The target is 8-oxo-dGTP diphosphatase from Bacillota.

Target sequence: MVRLRQMAAAFLANGEDLLLMKRAETRELAPGLWAPVGGHLEPAELNDPAAACLREIWEETGIRPERLADFKLRYIISRLRGAEIRLQYIYFGRTLDRFFHPTGEGELHWIPAAQALSLEMAPTSRLLLEHYRRTGKENGAIYIGTMAAAPDGRHPLVSWAELSDWE

Starting binder: HDDFELIKKIKELLEKLSSGDVDDEQALEILEEMLQLIQKLMRNGGGSKEAKRIAKAVARAMRKISVRVDEN

This is the structural model for those sequences.
Amino acid sequence: MVRLRQMAAAFLANGEDLLLMKRAETRELAPGLWAPVGGHLEPAELNDPAAACLREIWEETGIRPERLADFKLRYIISRLRGAEIRLQYIYFGRTLDRFFHPTGEGELHWIPAAQALSLEMAPTSRLLLEHYRRTGKENGAIYIGTMAAAPDGRHPLVSWAELSDWE
Amino acid sequence: HDDFELIKKIKELLEKLSSGDVDDEQALEILEEMLQLIQKLMRNGGGSKEAKRIAKAVARAMRKISVRVDEN
């Protein structure tokens, strides 16, 4: 049977830095790789990925919604893994301060945005940040990506479409 | 798969999905099949137009499926 897995994550900025997590080696997804903060939607959150994202931000960093500004959905990524459809809702926002709590999920760091692509990023995060830098940063639109693995199994392929009618 | 045949099948599945005559399980099966086919096209270096159409179809379908799941 076809399965559905939904996740939400956020790239949070403070000045020119992004809050990124080097994921713990024990994590199921992207172990040891750099990624935005986020996690799976809970059943009660299926119609509200924003709420899921804010909950994950609070759980992983201690940052509460009222300490965020310009929190907006910017990307949705879809892909197929086996018989599982995976959706990731990716938010961008700014923090009002730089404080965060330690977490067992990985190591949190403020990374200069210009240097983020030099890190060993989770593949979806790398493709997304590449598009953001070229196009998404100058454009307030929401983008959806169809993602596939290249034949070598190491390089993701993506095709981006602009969503003008999401909301 | 011949790219022409892949494109033809994707168009048929998009029409079936847009017809509105599918339940949630059927919609997920159609999406899964389209995502399989588009992977083949993208690996061949094509399918940009089809990938964009599939992406929009996924977004629309997920809005509907999520609402029905919540209606318990």
């Amino acid at each position: 049977m076809v399965r559905l897995r939904q996740m939400a994550a956020a790239f949070l900025a403070n000045g020119e830095d992004l809050l990124l997590m080097k994921r713990a080696e024990t994590r199921e997804l992207a172990p040891g790789l750099w990624a935005p903060v986020g996690g799976h939607l809970e059943p009660a959150e299926l119609n509200d990925p924003a709420a899921a994202c804010l909950r994950e931000i609070w759980e992983e960093t201690g940052i509460r919604p009222e300490r965020l500004a310009d929190f907006k959905l910017r990307y949705i990524i879809s892909r197929l893994r086996g018989a599982e459809i995976r959706l990731q809702y990716i938010y961008f926002g700014r923090t009002l301060d730089r404080f965060f709590h330690p977490t067992g999920e990985g190591e949190l760091h403020w990374i200069p945005a210009a240097q983020a692509l030099s890190l060993e990023m989770a593949p979806t995060s790398r493709l997304l940040l590449e598009h953001y830098r070229r196009t998404g940063k100058e454009n307030g639109a929401i983008y959806i990506g169809t993602m596939a693995a290249a034949p070598d199994g190491r390089h993701p392929l993506v095709s981006w479409a602009e969503l003008s009618d999401w909301e | 798969h011949d790219d022409f045949e892949l494109i033809k099948k994707i168009k048929e599945l998009l029409e079936k999905l847009s017809s509105g005559d599918v339940d949630d399980e059927q919609a997920l099966e159609i999406l899964e099949e389209m995502l399989q086919l588009i992977q083949k096209l993208m690996r061949n270096g094509g399918g940009s137009k089809e990938a964009k159409r599939i992406a929009k179809a996924v977004a629309r379908a997920m809005r509907k499926i999520s609402v029905r799941v919540d209606e318990n």

All structures and binding effects here are computed rather than measured, and could be mistaken.

## Step 1: positions 29 and 43

The binder with glutamate 29 to leucine and arginine 43 to valine is predicted to bind less tightly than its parent, the starting design. Leu29 settles against target Val2, but Val43, while still touching target Pro151, cannot make arginine's hydrogen bond to the Ala149 backbone. That loss may outweigh the gain.

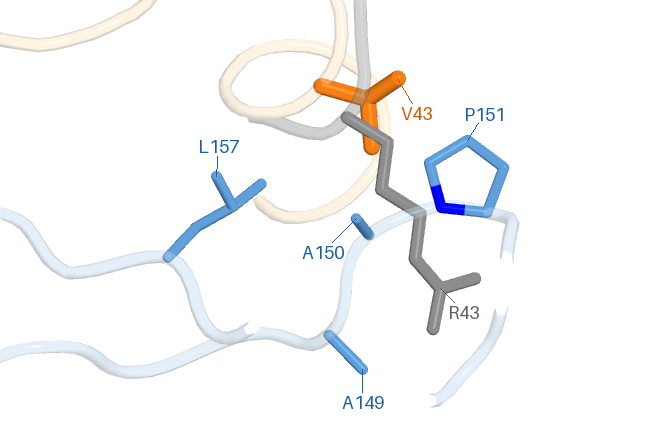
Arginine 43 to valine, with the old side chain gray, the new one orange, and target residues including Ala149 and Pro151 blue. The close-ups each come from a single predicted structure, whose polar contacts are dashed; the description keeps to bonds found in a majority of the models.

## Step 2: positions 31 and 70

With leucine 31 to proline and aspartate 70 to glycine, predicted binding drops sharply. The variant cannot be placed reliably on the target. Glycine removes the side chain that hydrogen-bonds to target Asn47, and proline probably disrupts the binder's second helix.

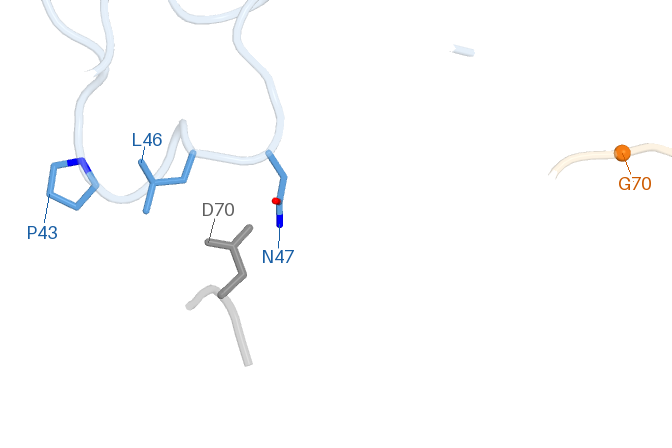
Aspartate 70 to glycine, laid onto the parent's pose near target Leu46 and Asn47.

## Step 3: positions 32 and 39

Changing glutamate 32 to phenylalanine and glutamine 39 to asparagine is predicted to favor binding. Phe32 keeps target Val2 and Leu80 and adds Gly82, Ala83 and Ile85, a largely nonpolar patch that plausibly suits it better than a carboxylate. Asn39 touches target Ala148 as glutamine does. Both edits carry forward.

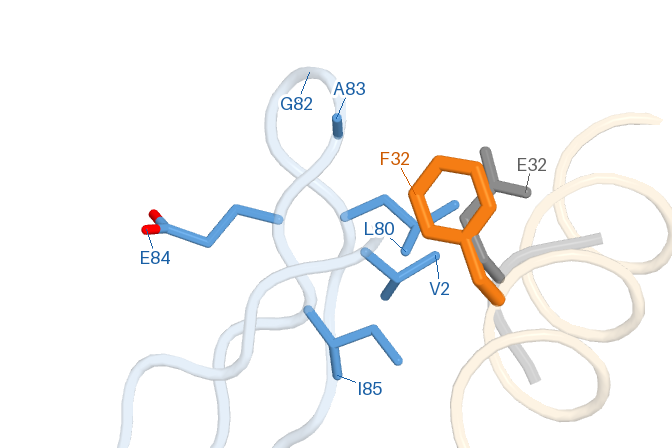
Glutamate 32 to phenylalanine among target Val2, Leu80, Gly82, Ala83 and Ile85.

## Step 4: positions 35 and 43

The variant with leucine 35 to phenylalanine and arginine 43 to isoleucine is expected to bind less tightly than the parent. Phe35 adds target Ser78 and Thr146 to Leu80 and Ile85, but Ile43 loses target Ala149, and binder Gln36 leaves target Leu80. Removing the arginine may again be the cost.

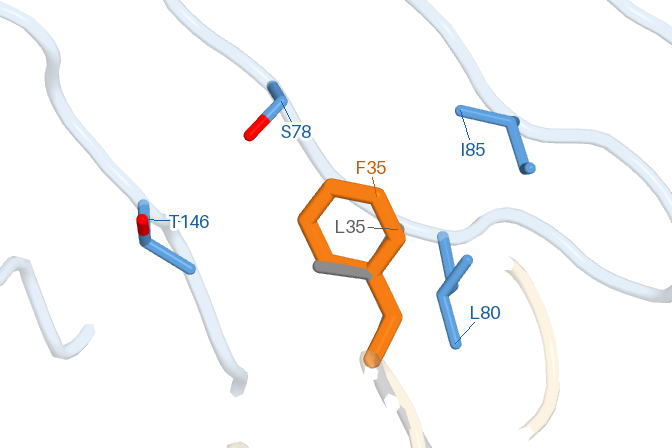
Leucine 35 to phenylalanine beside target Ser78, Leu80, Ile85 and Thr146.

## Step 5: positions 35, 42 and 68

With leucine 35 to histidine, methionine 42 to lysine and arginine 68 to phenylalanine, computed binding falls steeply, and no dependable pose emerges. In the parent, Leu35 and Met42 cover nonpolar target residues including Ile85 and Leu157, while Arg68 has no lasting contact. The two polar replacements are therefore the likelier cause.

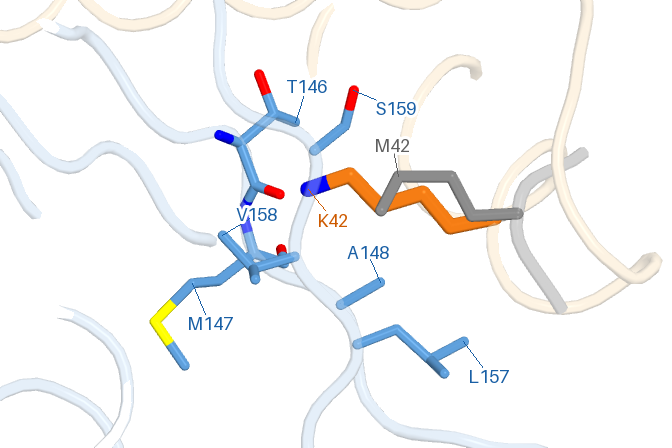
Methionine 42 to lysine, laid onto the parent's pose near target Thr146, Ala148 and Leu157.

## Step 6: positions 35, 62 and 67

Together, leucine 35 to phenylalanine, methionine 62 to valine and valine 67 to lysine favor predicted binding. Phe35 spans target Ser78, Arg79, Leu80, Ile85 and Thr146. Val62 keeps target Leu4 and trades Leu87 for Gln6, while Lys67 gives up target Leu4 and hydrogen-bonds through its backbone to Asn47. Phe35 also appears in step 4, so its companions evidently matter. All three edits carry forward.

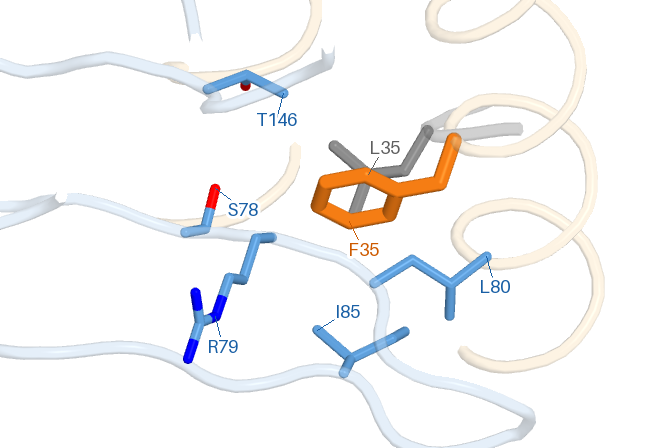
Leucine 35 to phenylalanine with target Ser78, Arg79, Leu80, Ile85 and Thr146.

## Step 7: positions 35 and 52

The variant with phenylalanine 35 to serine and lysine 52 to valine is predicted to bind far less tightly. Ser35 retains only target Leu80, and Val52 keeps target Ala161 but loses Ser159 and Trp160. Both side chains seem too short to cover their patches.

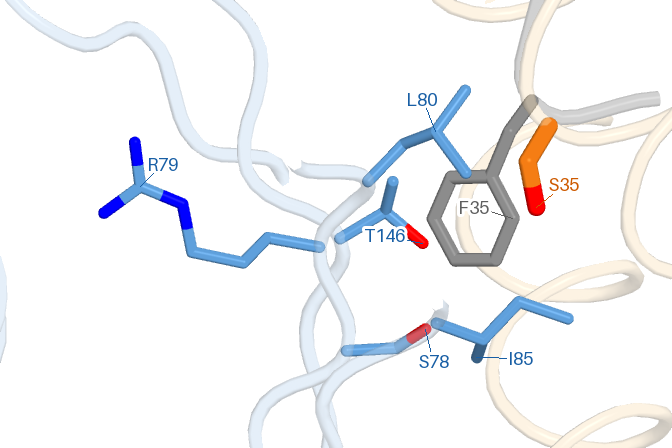
Phenylalanine 35 to serine beside target Ser78, Leu80, Ile85 and Thr146.

## Step 8: positions 63 and 66

With arginine 63 to methionine and serine 66 to phenylalanine, modelled binding goes down sharply. Met63 adds target Ile76 and Tyr89 to Trp166. Phe66, however, rests on target Leu4 and abandons serine's hydrogen bonds to Gln6 and Asn47, for which the extra nonpolar contact apparently cannot compensate.

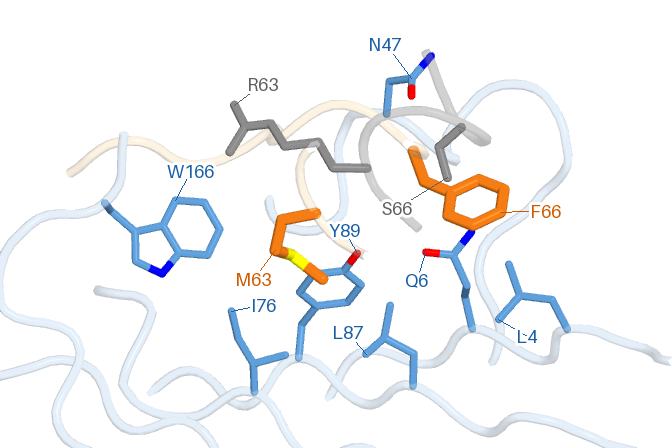
Arginine 63 to methionine and serine 66 to phenylalanine near target Leu4, Gln6, Tyr89 and Trp166.

## Step 9: positions 28, 32 and 67

Changing leucine 28 to tyrosine, phenylalanine 32 to tryptophan and lysine 67 to serine strongly disfavors predicted binding. There is no trustworthy pose to inspect. The parent's Leu28 and Phe32 both lean on target Val2, so enlarging both may crowd that spot.

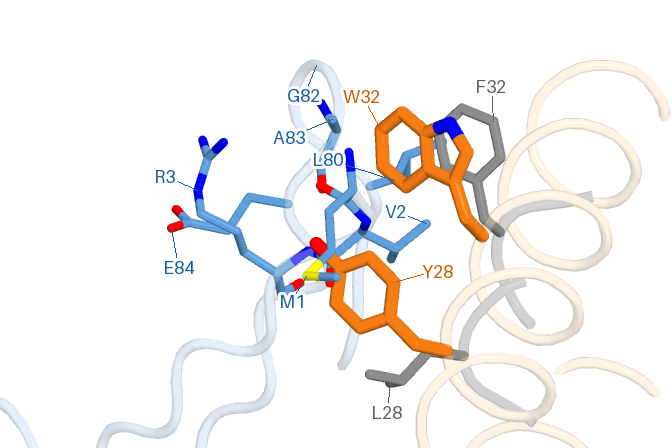
Phenylalanine 32 to tryptophan and leucine 28 to tyrosine, laid onto the parent's pose near target Val2 and Leu80.

## Step 10: positions 29 and 32

The variant with glutamate 29 to glutamine and phenylalanine 32 to leucine is expected to bind about as tightly as the parent, which is retained. Gln29 meets target Val2, and Leu32 covers target Val2, Leu80 and Ala83. The aromatic ring looks dispensable.

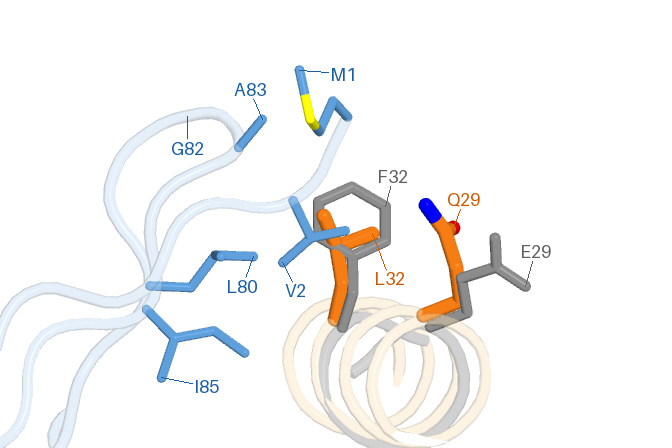
Phenylalanine 32 to leucine and glutamate 29 to glutamine beside target Val2, Leu80 and Ala83.

## Step 11: positions 28 and 69

With leucine 28 to glutamate and valine 69 to alanine, predicted binding falls a long way. Glu28 only grazes target Val2 and Leu4, and Ala69 loses a faint contact with target Leu46. Exchanging leucine's hold on target Val2 for a charge is probably the larger penalty.

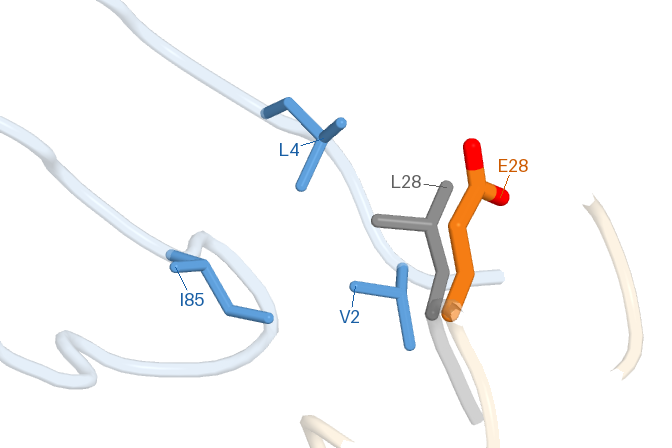
Leucine 28 to glutamate near target Val2, Leu4 and Ile85.

## Step 12: positions 28, 48 and 63

Together, leucine 28 to tryptophan, serine 48 to glutamine and arginine 63 to glutamate strongly disfavor computed binding. Trp28 moves from target Val2 to Leu4 and Ile85, which loses binder Leu31. Gln48 preserves the hydrogen bond to target Ser159, but Glu63 lets go of target Trp166. Either the bulky ring or the charge reversal could be responsible.

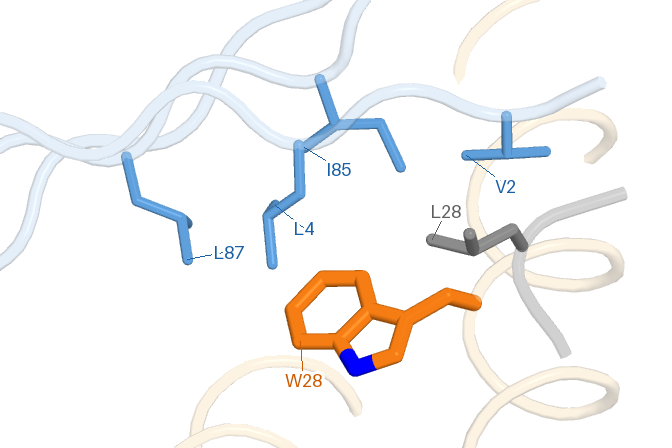
Leucine 28 to tryptophan among target Val2, Leu4, Ile85 and Leu87.

## Step 13: positions 39 and 67

The variant with asparagine 39 to tryptophan and lysine 67 to asparagine is predicted to bind much less tightly. The contacts explain this poorly: Trp39 turns glancing contacts into packing along target Ala148 to Ala150 and Leu157, and Asn67 still bonds to target Asn47. Binder Ser48 and Lys52 do both lose target Ser159, which may contribute.

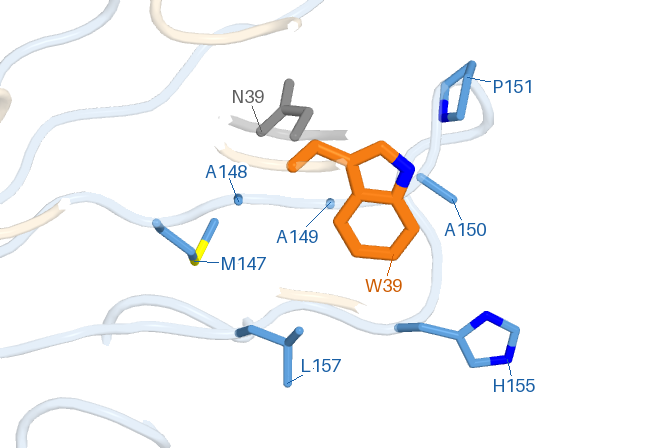
Asparagine 39 to tryptophan beside target Ala148, Ala149, Ala150 and Leu157.

## Step 14: positions 63 and 66

With arginine 63 to leucine and serine 66 to tryptophan, predicted binding drops steeply. The binder shifts, Leu63 trades target Trp166 for Ile76, and Trp66 lies on target Leu4 without the bonds to Gln6 and Asn47. As in step 8, a large ring seems ill suited to this polar site.

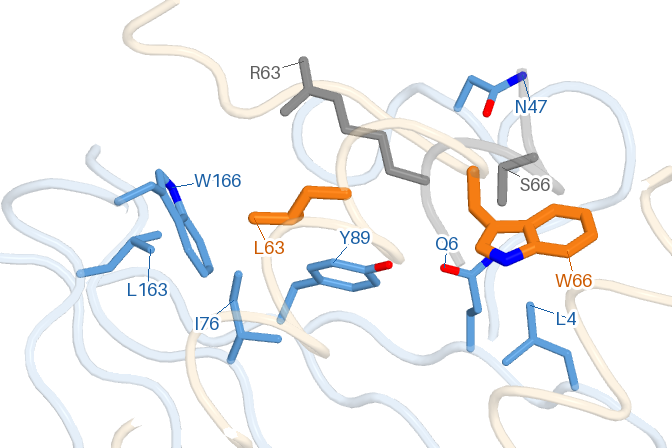
Serine 66 to tryptophan and arginine 63 to leucine near target Leu4, Gln6, Ile76 and Trp166.

## Step 15: positions 32 and 59

Changing phenylalanine 32 to alanine and alanine 59 to threonine favors modelled binding. Ala32 still reaches target Val2 and Leu80, while Thr59 loosens alanine's contact with target Trp166 and brushes Ile76, Leu87 and Ile144. The benefit may be indirect: binder Asn39 now hydrogen-bonds to the target's Ala149 backbone, and binder Lys56 meets target Ile144. Both edits carry forward.

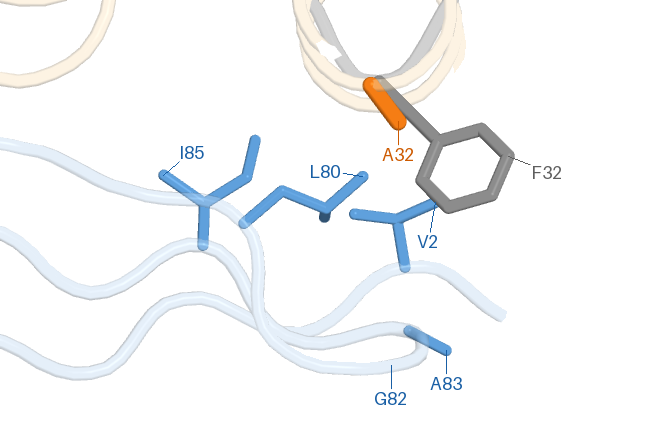
Phenylalanine 32 to alanine beside target Val2 and Leu80.

## Step 16: positions 47, 55 and 70

The variant with glycine 47 to glutamate, alanine 55 to leucine and aspartate 70 to glycine is expected to bind about as tightly as the parent, which stays. Glu47 skims target Val158. Leu55 adds target Thr146 and Ser159, perhaps offsetting the loss of Asp70's bond to target Asn47. Tolerance of Gly70 here points toward the proline as the problem in step 2.

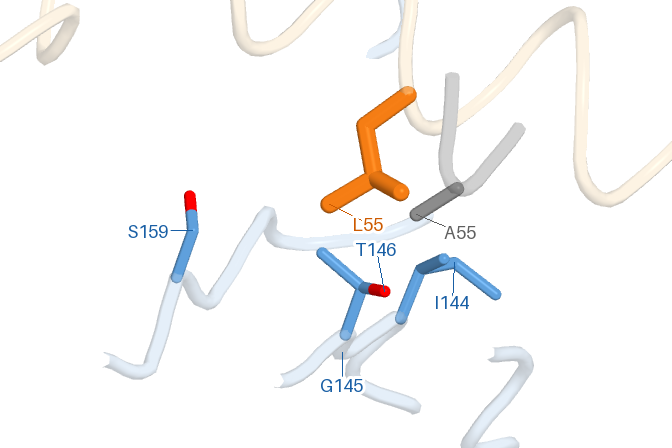
Alanine 55 to leucine with target Ile144, Gly145, Thr146 and Ser159.

## Step 17: positions 46 and 66

With glycine 46 to alanine and serine 66 to alanine, computed binding goes down. Binder position 46 stays clear of the target. Ala66 holds target Gln6 through a backbone hydrogen bond but loses Leu46 and Asn47, and the binder shifts. Serine's hydroxyl may help set the pose.

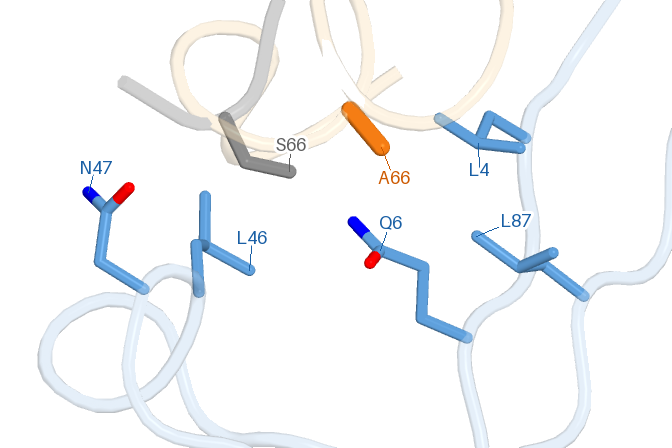
Serine 66 to alanine near target Gln6, Leu46 and Asn47.

## Step 18: positions 46 and 47

Changing glycine 46 to alanine and glycine 47 to glutamate in the binder's loop disfavors predicted binding. Neither position holds the target before or after, so direct contacts offer no explanation. The loop may need glycine's flexibility at 46, which could also account for step 17.

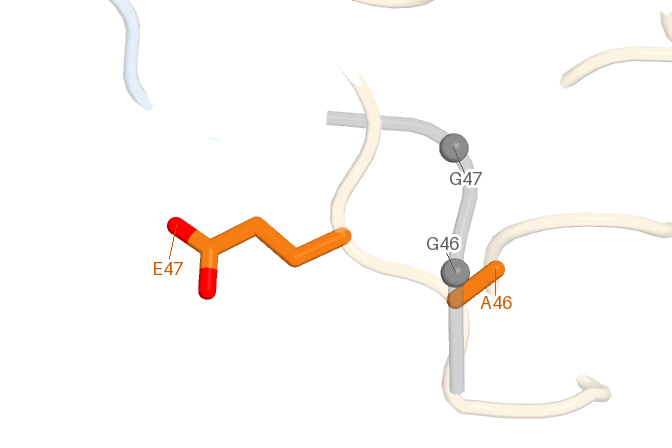
Glycine 47 to glutamate and glycine 46 to alanine, with the parent laid onto the new pose and no target residue near enough to draw.

## The resulting design

The overall best is the design from step 15: HDDFELIKKIKELLEKLSSGDVDDEQALEILAEMFQLINKLMRNGGGSKEAKRIAKAVTRAVRKISKRVDEN

It differs from the start by Ala32, Phe35, Asn39, Thr59, Val62 and Lys67, and is predicted to bind far better, with a confidently modelled interface.

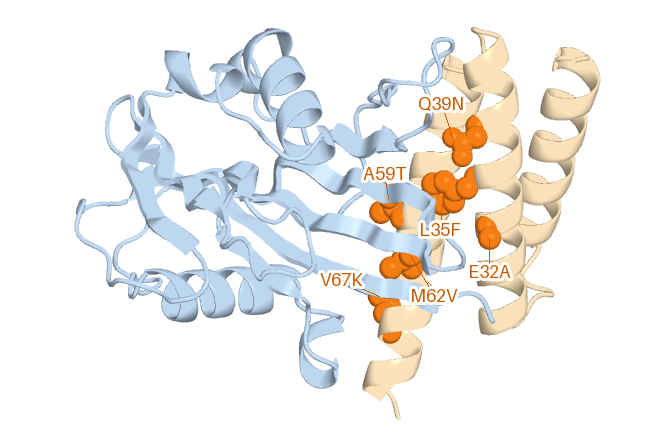
The final complex, with the target pale blue, the binder pale orange and side chains that differ from the start as orange spheres.

## What this target wants

On the binder's second helix, the predictions favor a nonpolar face against target Val2, Leu4, Leu80 and Ile85: leucine at 28, a large hydrophobe such as phenylalanine at 35, and a nonpolar residue at 32, where alanine suffices. Further along, Asn39, Met42 and Arg43 hold the target's loop around Ala148 and Ala149 through packing and a hydrogen bond to its backbone.

On the third helix, they favor long side chains at 52 and 63, lying against target Trp160 and Trp166 respectively, and a hydrophobe at 62 against target Leu4. Hydrogen bonds anchor both ends: Ser48 to target Ser159, and Ser66, the Lys67 backbone and the more dispensable Asp70 to the target's Gln6 and Asn47 site.

The predictions argue against polar residues at 28, 35 and 42, large rings at 28, 39 and 66, proline within a helix, and replacing binder Arg43, Gly46 or Arg63. Since every step combines edits, each of these preferences remains an inference.